An antibody Fv against a Sphingomonas phage head-tail adaptor

An aspartate on a strand of the Sphingomonas phage head-tail adaptor stood out at this site, offering the antibody both its charged side chain and its backbone. All structures and binding outcomes described here were computed, not measured.

The target sequence: MSRPGELSGRLRERIAILRRDEARDALGGADGGWHPMGDAWAAIEPAGTGAPVAGEAIRARPRWRMTVRAGAGLMPGDRIRWRGAVLRVRQATADPRLPDRILAEAEEEP

The starting heavy and light chains: VH: QVQLQQPGAEVVKPGASVRLSCKASGYTFTESFMNWVKQRPGQGLEWIGNIFPQYGAVNHNEKFKSKATLTADTSSSTAYMQLSSLTSDDSAVYYCARFGPRPIPSLYWGQGTTLTVSS VL: DVQMTQSPASLSVSVGETVTITCRASENFPSSRAWYQQKQGKSPQLLVYATDKKAAGVPSRFSGSGSGTQYSLKINSLQSEDFGSYYCQHIINGEITFGSGTKLEIK

In silico complex, binder last:
Amino acid sequence: MSRPGELSGRLRERIAILRRDEARDALGGADGGWHPMGDAWAAIEPAGTGAPVAGEAIRARPRWRMTVRAGAGLMPGDRIRWRGAVLRVRQATADPRLPDRILAEAEEEP
Amino acid sequence: QVQLQQPGAEVVKPGASVRLSCKASGYTFTESFMNWVKQRPGQGLEWIGNIFPQYGAVNHNEKFKSKATLTADTSSSTAYMQLSSLTSDDSAVYYCARFGPRPIPSLYWGQGTTLTVSS
Amino acid sequence: DVQMTQSPASLSVSVGETVTITCRASENFPSSRAWYQQKQGKSPQLLVYATDKKAAGVPSRFSGSGSGTQYSLKINSLQSEDFGSYYCQHIINGEITFGSGTKLEIK
Repeated sequence: MSRPGELSGRLRERIAILRRDEARDALGGADGGWHPMGDAWAAIEPAGTGAPVAGEAIRARPRWRMTVRAGAGLMPGDRIRWRGAVLRVRQATADPRLPDRILAEAEEEP
Repeated sequence: QVQLQQPGAEVVKPGASVRLSCKASGYTFTESFMNWVKQRPGQGLEWIGNIFPQYGAVNHNEKFKSKATLTADTSSSTAYMQLSSLTSDDSAVYYCARFGPRPIPSLYWGQGTTLTVSS
Repeated sequence: DVQMTQSPASLSVSVGETVTITCRASENFPSSRAWYQQKQGKSPQLLVYATDKKAAGVPSRFSGSGSGTQYSLKINSLQSEDFGSYYCQHIINGEITFGSGTKLEIK
């Protein structure tokens, strides 16, 4: 667990956050109703202890652990654009002991 | 369909505090930022801060961090901004503005509250 | 942390002229860039979002563009109803920055 104050030095990746419209099902657009919610700085790390063994890891969809400022308002179900990849946020939580940030796990979309 | 209700005017004396309200409807209040923006007569827009009610997260423009306190009451879908130690520089129109994805990702503005700080 | 510079601060122009207003940010964050028009006594109204997408009902003479840290609003063949103030905007980490504004006046 990072100490308070170390967060700023880790937030070095640029991301765009996209969210599906809460009323999407009424119309169902061709693009799926994804809308930019803003940009953010993020810390992004591979999920787990490190990179998987190369052969199987190449075919698996990569999973990522992400940290953003709490003010970015990241939610489960959001899409993230990052370095040409599109990720889907599967979990996003706020630790009450570290209220300045949101911790998320995301998976690359095909 | 999004509606943001603000009182039209407030008149207060220097040194006092005031709490401005913004009652929201037509969207899921807890899942959108509610922003506050200051505009002095003949001047530009200054972002004061916002609140994301689901996490209780508040962001401030550093300029306003000691001046403005932002809160939200999720049971009434109402955002509040308290301004303290009022001076004539605080006389301005104060807008609440909701950022949300429908119909397009943008700010949806209230009509503003005109605050006059006068002796 | 992210700084924005909007220029020009004011313009005095005639109907029919073409106007370009620019904003420069200190960082390249393009996805939340927007332009607002504000008429005296009214709340701002959205013209352009996501750098170059026009809001519903905005006349074709308005267009947005951007490259790197700079983005612009262009008004072709300016009409009398276009006079007012214009502001750029972006959102980083949930924080909004507005440009300082451009006042567009009739010459």

Numbering runs sequentially along each chain. The starting light chain gathered around that aspartate, target Asp39, and reached target Arg14 and Trp41. The heavy chain covered target His35 to Met37 and Ala70 to Met75. Each design was built on and compared with the best one so far, called the reference.

After heavy p.Phe52Asn with light p.Ser31His and p.Gly94Ser, predicted affinity was far lower. Heavy Phe52 had rested against target Gly73 and Met75, light Ser31 had hydrogen-bonded to target Asp39, and light Gly94 had grazed the target. The variant could not be placed reliably, so no single mutation could be blamed.

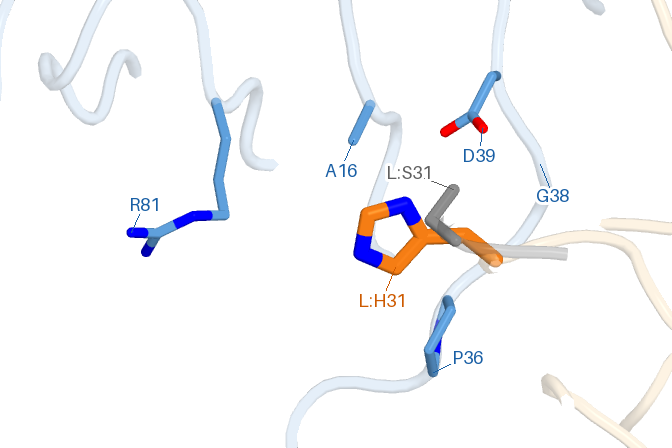
Light p.Ser31His near target Gly38 and Asp39, with the old side chain gray, the new one orange and target residues blue, as in all close-ups. The close-ups each come from a single predicted structure, whose polar contacts are dashed; the text counts only contacts that most of the models share.

The modelled affinity of the heavy p.Phe33Tyr design came out behind the reference. The phenylalanine had lain across target Gly71, Ala72 and Gly73. Tyrosine hydrogen-bonded to the backbone of both glycines but kept close packing only with Gly73. Burying a hydroxyl costs its bonds to water, and the new bonds perhaps did not repay that.

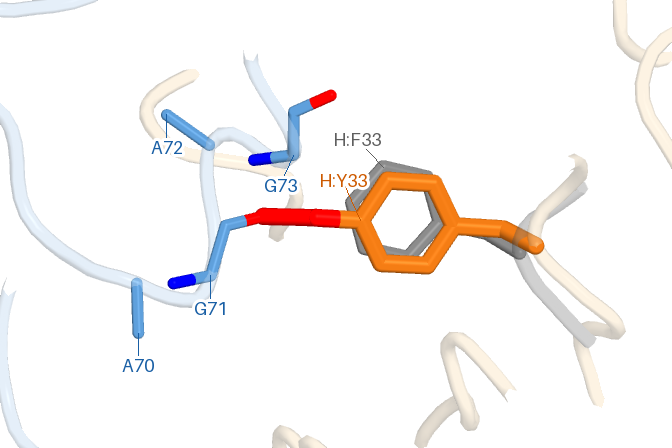
Heavy p.Phe33Tyr beside target Gly71, Ala72 and Gly73.

The design with heavy p.Tyr27Pro and p.Arg98Lys and light p.Asn93Ile was predicted to lose much of its binding strength. Light Asn93 had bonded to the backbone of target Asp39 and Trp41 and touched Ala40. Neither heavy residue had held a steady contact, though both could have supported loop shape. With no dependable binding geometry, the cause stayed open.

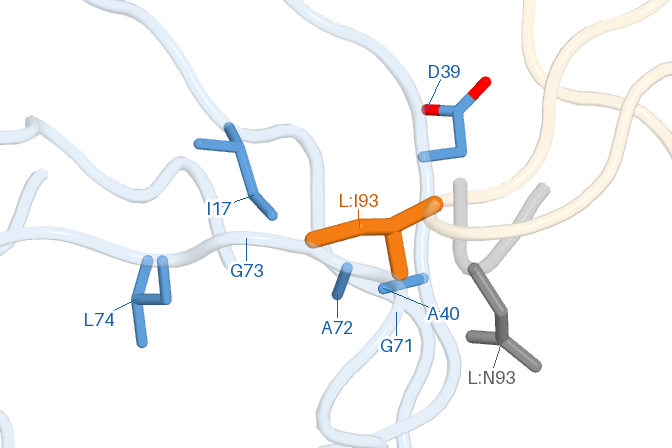
Light p.Asn93Ile, laid onto the earlier design's pose, near target Asp39 and Ala40.

After light p.Ile91Asp alone, expected affinity fell sharply, and no trustworthy complex emerged. The isoleucine had sat against target Gly38 while its backbone bonded to that of Asp39. Aspartate probably failed because it replaced a hydrophobic contact with a negative charge beside another negative charge.

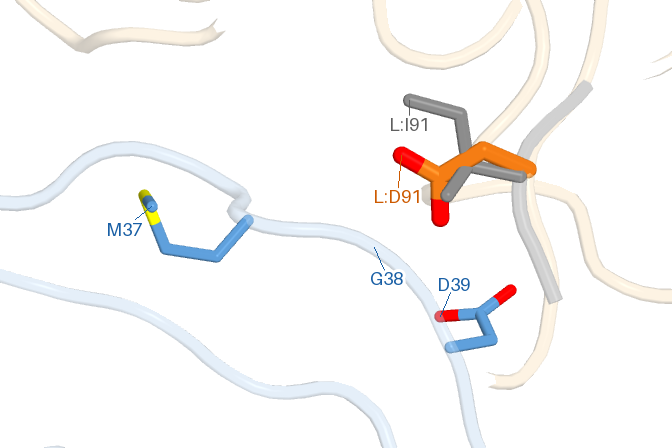
Light p.Ile91Asp beside target Met37, Gly38 and Asp39.

Predicted affinity with light p.Asn28Arg, p.Ser31Tyr and p.Gly94Tyr came out far behind. Light Asn28 had skimmed target Arg14, Ser31 had bonded to target Asp39, and Gly94 had brushed target Asp39, Gly71 and Ala72. The variant's placement was uncertain. Crowding by the tyrosines and repulsion between arginines were both plausible, but untested separately.

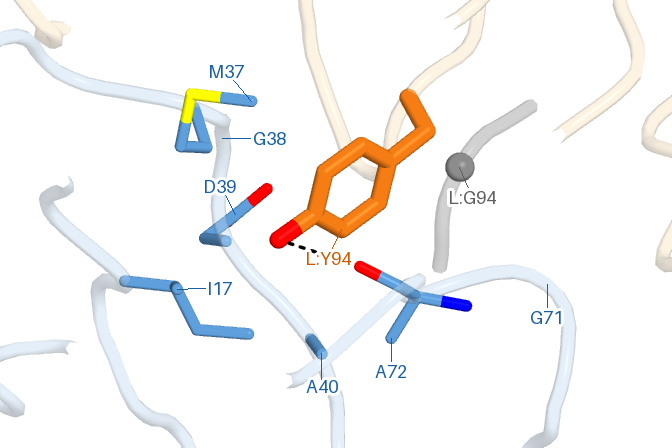
Light p.Gly94Tyr near target Asp39, Gly71 and Ala72.

The interaction made with heavy p.Tyr55Trp and p.Pro101Ala and light p.Asn93Asp gained predicted strength, and this design became the reference. Heavy Tyr55 had bonded to the backbone of target Leu74 and touched Ala94 and Ile102. Tryptophan lacked that bond here and leaned on target Ala92 and Ile102, a nonpolar patch that may suit a broad ring. Heavy Ala101 kept target His35 but released Met37, while light Asp93 preserved the asparagine's contacts. The credit could not be divided among the mutations.

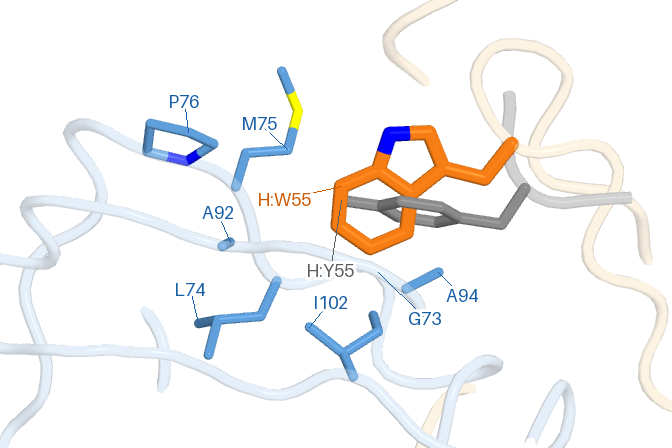
Heavy p.Tyr55Trp among target Leu74, Ala92, Ala94 and Ile102.

After light p.Ile92Phe, computed affinity was much lower. Isoleucine had touched target Asp39, and phenylalanine extended to Ala40 and Trp41. Although the heavy chain gained hydrogen bonds, light Ile91 lost its backbone bond to target Asp39, and heavy Ala101 left target His35. The rigid ring may have pushed its own loop out of position.

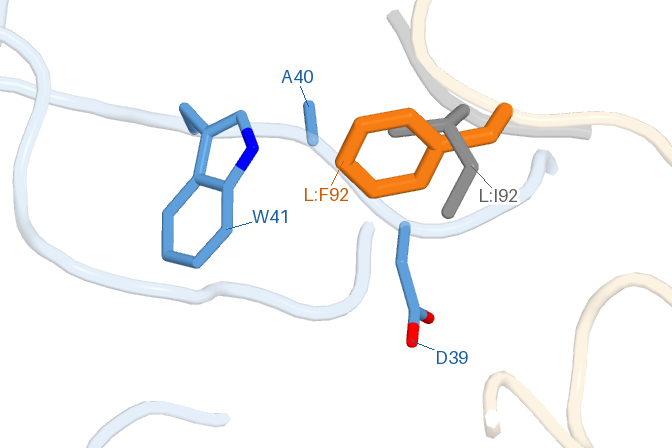
Light p.Ile92Phe against target Asp39, Ala40 and Trp41.

With heavy p.Ile104Ser and p.Pro105Tyr and light p.Ser31Asp, predicted affinity trailed the reference. Heavy Ser104 bonded to the backbone of target His35 and Pro36, where isoleucine had made no lasting contact. Heavy Tyr105 kept the proline's contact with target Pro36 and added a bond to Gly38. Light Asp31, however, traded serine's bond to target Asp39 for a like-charge encounter, despite finding a salt bridge with target Arg81. That repulsion was a plausible cause, though not an isolated one.

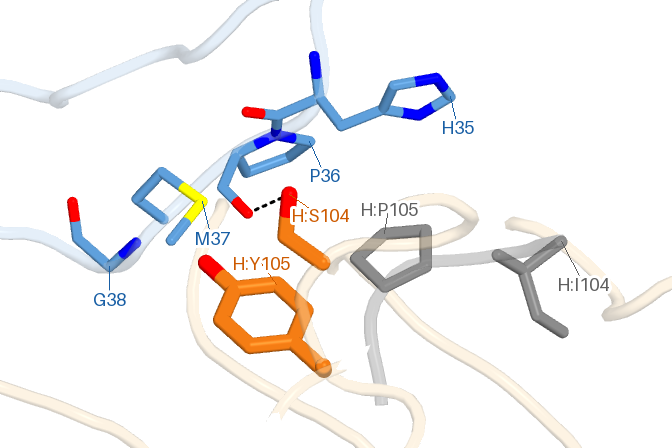
Heavy p.Pro105Tyr and p.Ile104Ser along target His35 to Gly38.

The heavy p.Gln54Phe design bound more strongly in the prediction and became the reference. Glutamine had only grazed target Met75, whereas phenylalanine settled against both Met75 and Pro76. Heavy Trp55 also gained a bond to the backbone of target Leu74. Methionine and proline make good partners for an aromatic face, which likely explained the gain.

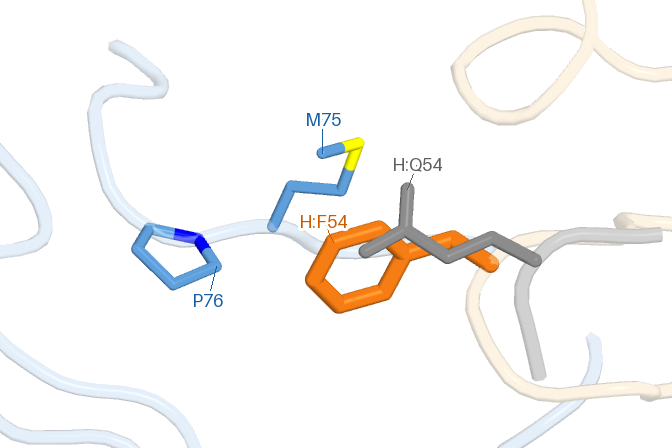
Heavy p.Gln54Phe beside target Met75 and Pro76.

After light p.Asp93Tyr, modelled affinity dropped steeply. Tyrosine kept the backbone bond to target Asp39 and the contact with Ala40, and it lay against Trp41 while bonding to it. But light Glu27 lost its salt bridge with target Arg14, and light Ser32 lost hold of target Gly38 and Asp39. Accommodating the ring seemed to disturb the neighboring light-chain loop.

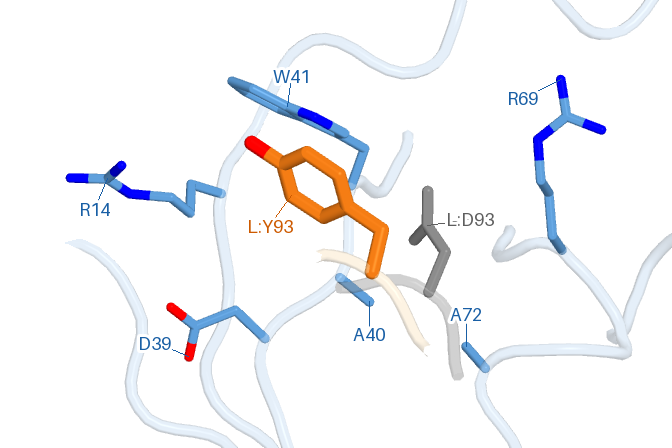
Light p.Asp93Tyr near target Arg14, Asp39, Ala40 and Trp41.

The predicted affinity of the light p.Ile92Leu design came out ahead, making it the reference. Isoleucine by now only brushed target Asp39 and Trp41, while leucine nestled against both and Ala40. Light Asn28 gained a backbone hydrogen bond with target Arg14, although some packing elsewhere was lost. Phenylalanine had reached the same residues as leucine, so the difference probably lay in fit: the smaller leucine filled the space without breaking light Ile91's backbone bond.

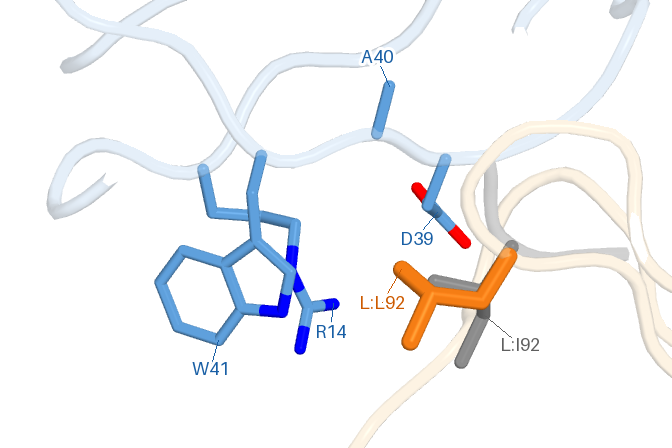
Light p.Ile92Leu against target Asp39, Ala40 and Trp41.

The interaction made by heavy p.Phe52His lost predicted strength. Histidine held no steady contact where phenylalanine had covered target Gly73 and Met75, and heavy Phe54 slipped off target Pro76. New light-chain bonds did not compensate. The smaller, more polar ring apparently suited this surface less well.

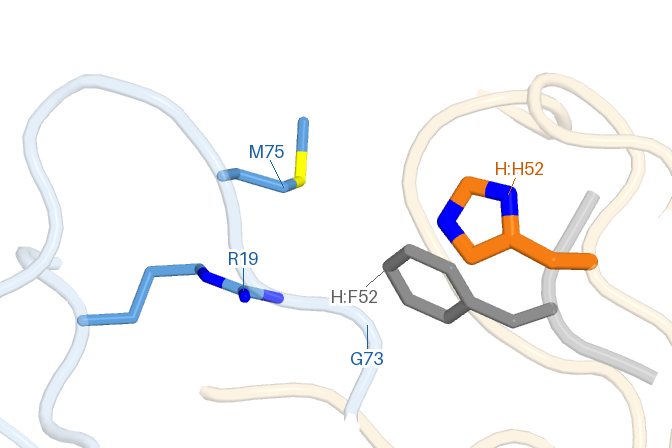
Heavy p.Phe52His near target Gly73 and Met75.

After light p.Pro30Ala, expected affinity was about the same, so the reference stayed. Proline had scarcely reached target Asp39, and alanine made no steady contact. Light Phe29 lost its contact with target Arg14 at no evident cost.

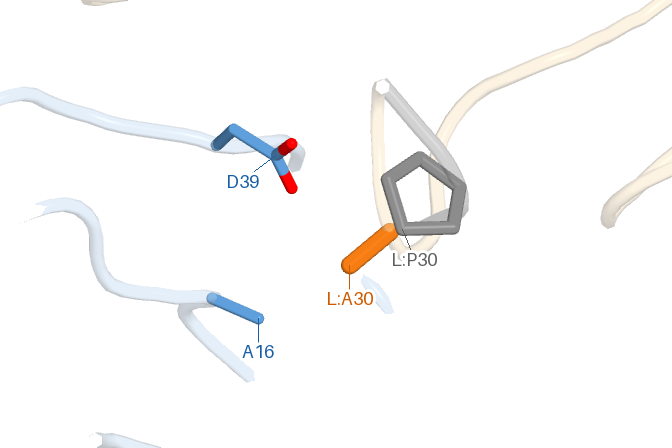
Light p.Pro30Ala near target Ala16 and Asp39.

Computed affinity with light p.Leu92Pro fell far behind the reference. Proline gave up leucine's contacts with target Asp39, Ala40 and Trp41. Heavy Pro105 also left target His35 and Pro36, and light Glu27 lost its salt bridge. Proline restricts the backbone, so it may have distorted the loop as well as emptying the space.

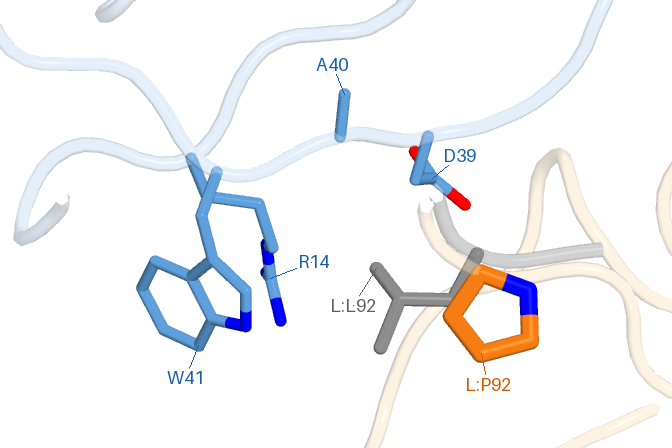
Light p.Leu92Pro near target Asp39, Ala40 and Trp41.

The light p.Pro30Ser design kept roughly the predicted strength of the reference and did not replace it. Serine, like proline, only skimmed target Asp39. Heavy Arg102 lost its salt bridge with target Asp21, and light Phe29 left target Arg14, yet neither loss showed in the outcome. Light position 30 appeared tolerant of small residues.

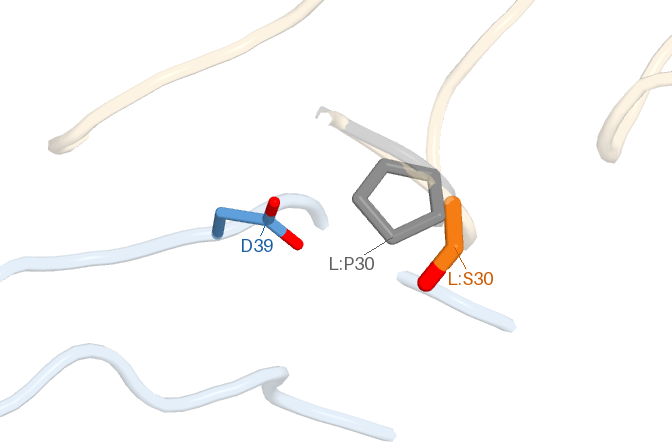
Light p.Pro30Ser near target Asp39.

After heavy p.Phe52Trp with light p.Ser32Thr and p.Gly94Arg, predicted affinity was far lower, with no reliable placement on the target. Heavy Phe52 had covered target Gly73 and Met75. Light Ser32 had grazed target Gly38 and Asp39, and light Gly94 had grazed target Gly71 and Ala72. Every mutation added bulk, so crowding was possible, but its source was unknown.

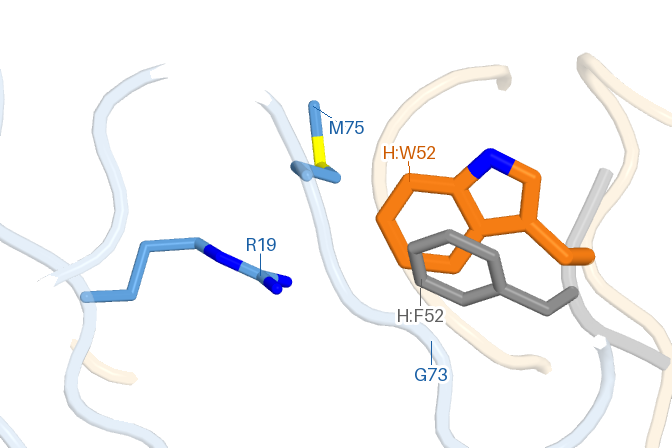
Heavy p.Phe52Trp, laid onto the earlier design's pose, near target Gly73 and Met75.

The best design overall carried heavy p.Gln54Phe, p.Tyr55Trp and p.Pro101Ala with light p.Ile92Leu and p.Asn93Asp. Its interface was confidently modelled, and its predicted binding was far stronger than at the start.

Its sequences: VH: QVQLQQPGAEVVKPGASVRLSCKASGYTFTESFMNWVKQRPGQGLEWIGNIFPFWGAVNHNEKFKSKATLTADTSSSTAYMQLSSLTSDDSAVYYCARFGARPIPSLYWGQGTTLTVSS VL: DVQMTQSPASLSVSVGETVTITCRASENFPSSRAWYQQKQGKSPQLLVYATDKKAAGVPSRFSGSGSGTQYSLKINSLQSEDFGSYYCQHILDGEITFGSGTKLEIK

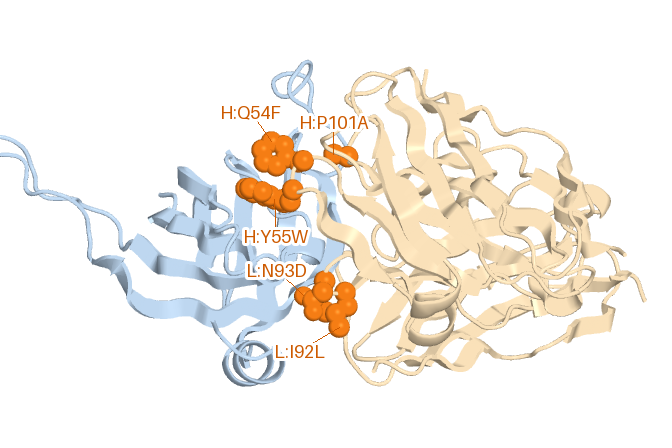
The whole final complex, with the target pale blue, the binder pale orange and the side chains that differ from the start as orange spheres.

Taken together, the predictions favored an aromatic heavy-chain surface over target Gly71 to Pro76, with phenylalanine at heavy 33, 52 and 54. Tryptophan at heavy 55, reaching target Ala92 to Ala94 and Ile102, belonged to the best design but was never tested alone. Along target Gly38 to Trp41, they favored a light chain that kept its backbone bonds to Asp39, with hydrophobic isoleucine at 91, leucine at 92 and a compact polar residue such as aspartate at 93. Light Ser31's bond to target Asp39 and light Glu27's salt bridge with target Arg14 appeared worth keeping, while light 30 accepted alanine or serine.

The predictions disfavored added negative charge beside target Asp39, phenylalanine or proline at light 92, tyrosine at light 93, and more polar rings at heavy 33 and 52. Replacing light Gly94 also called for caution, although it was only tried in combinations. New contacts alone were a poor guide, especially when they displaced existing ones around target Asp39.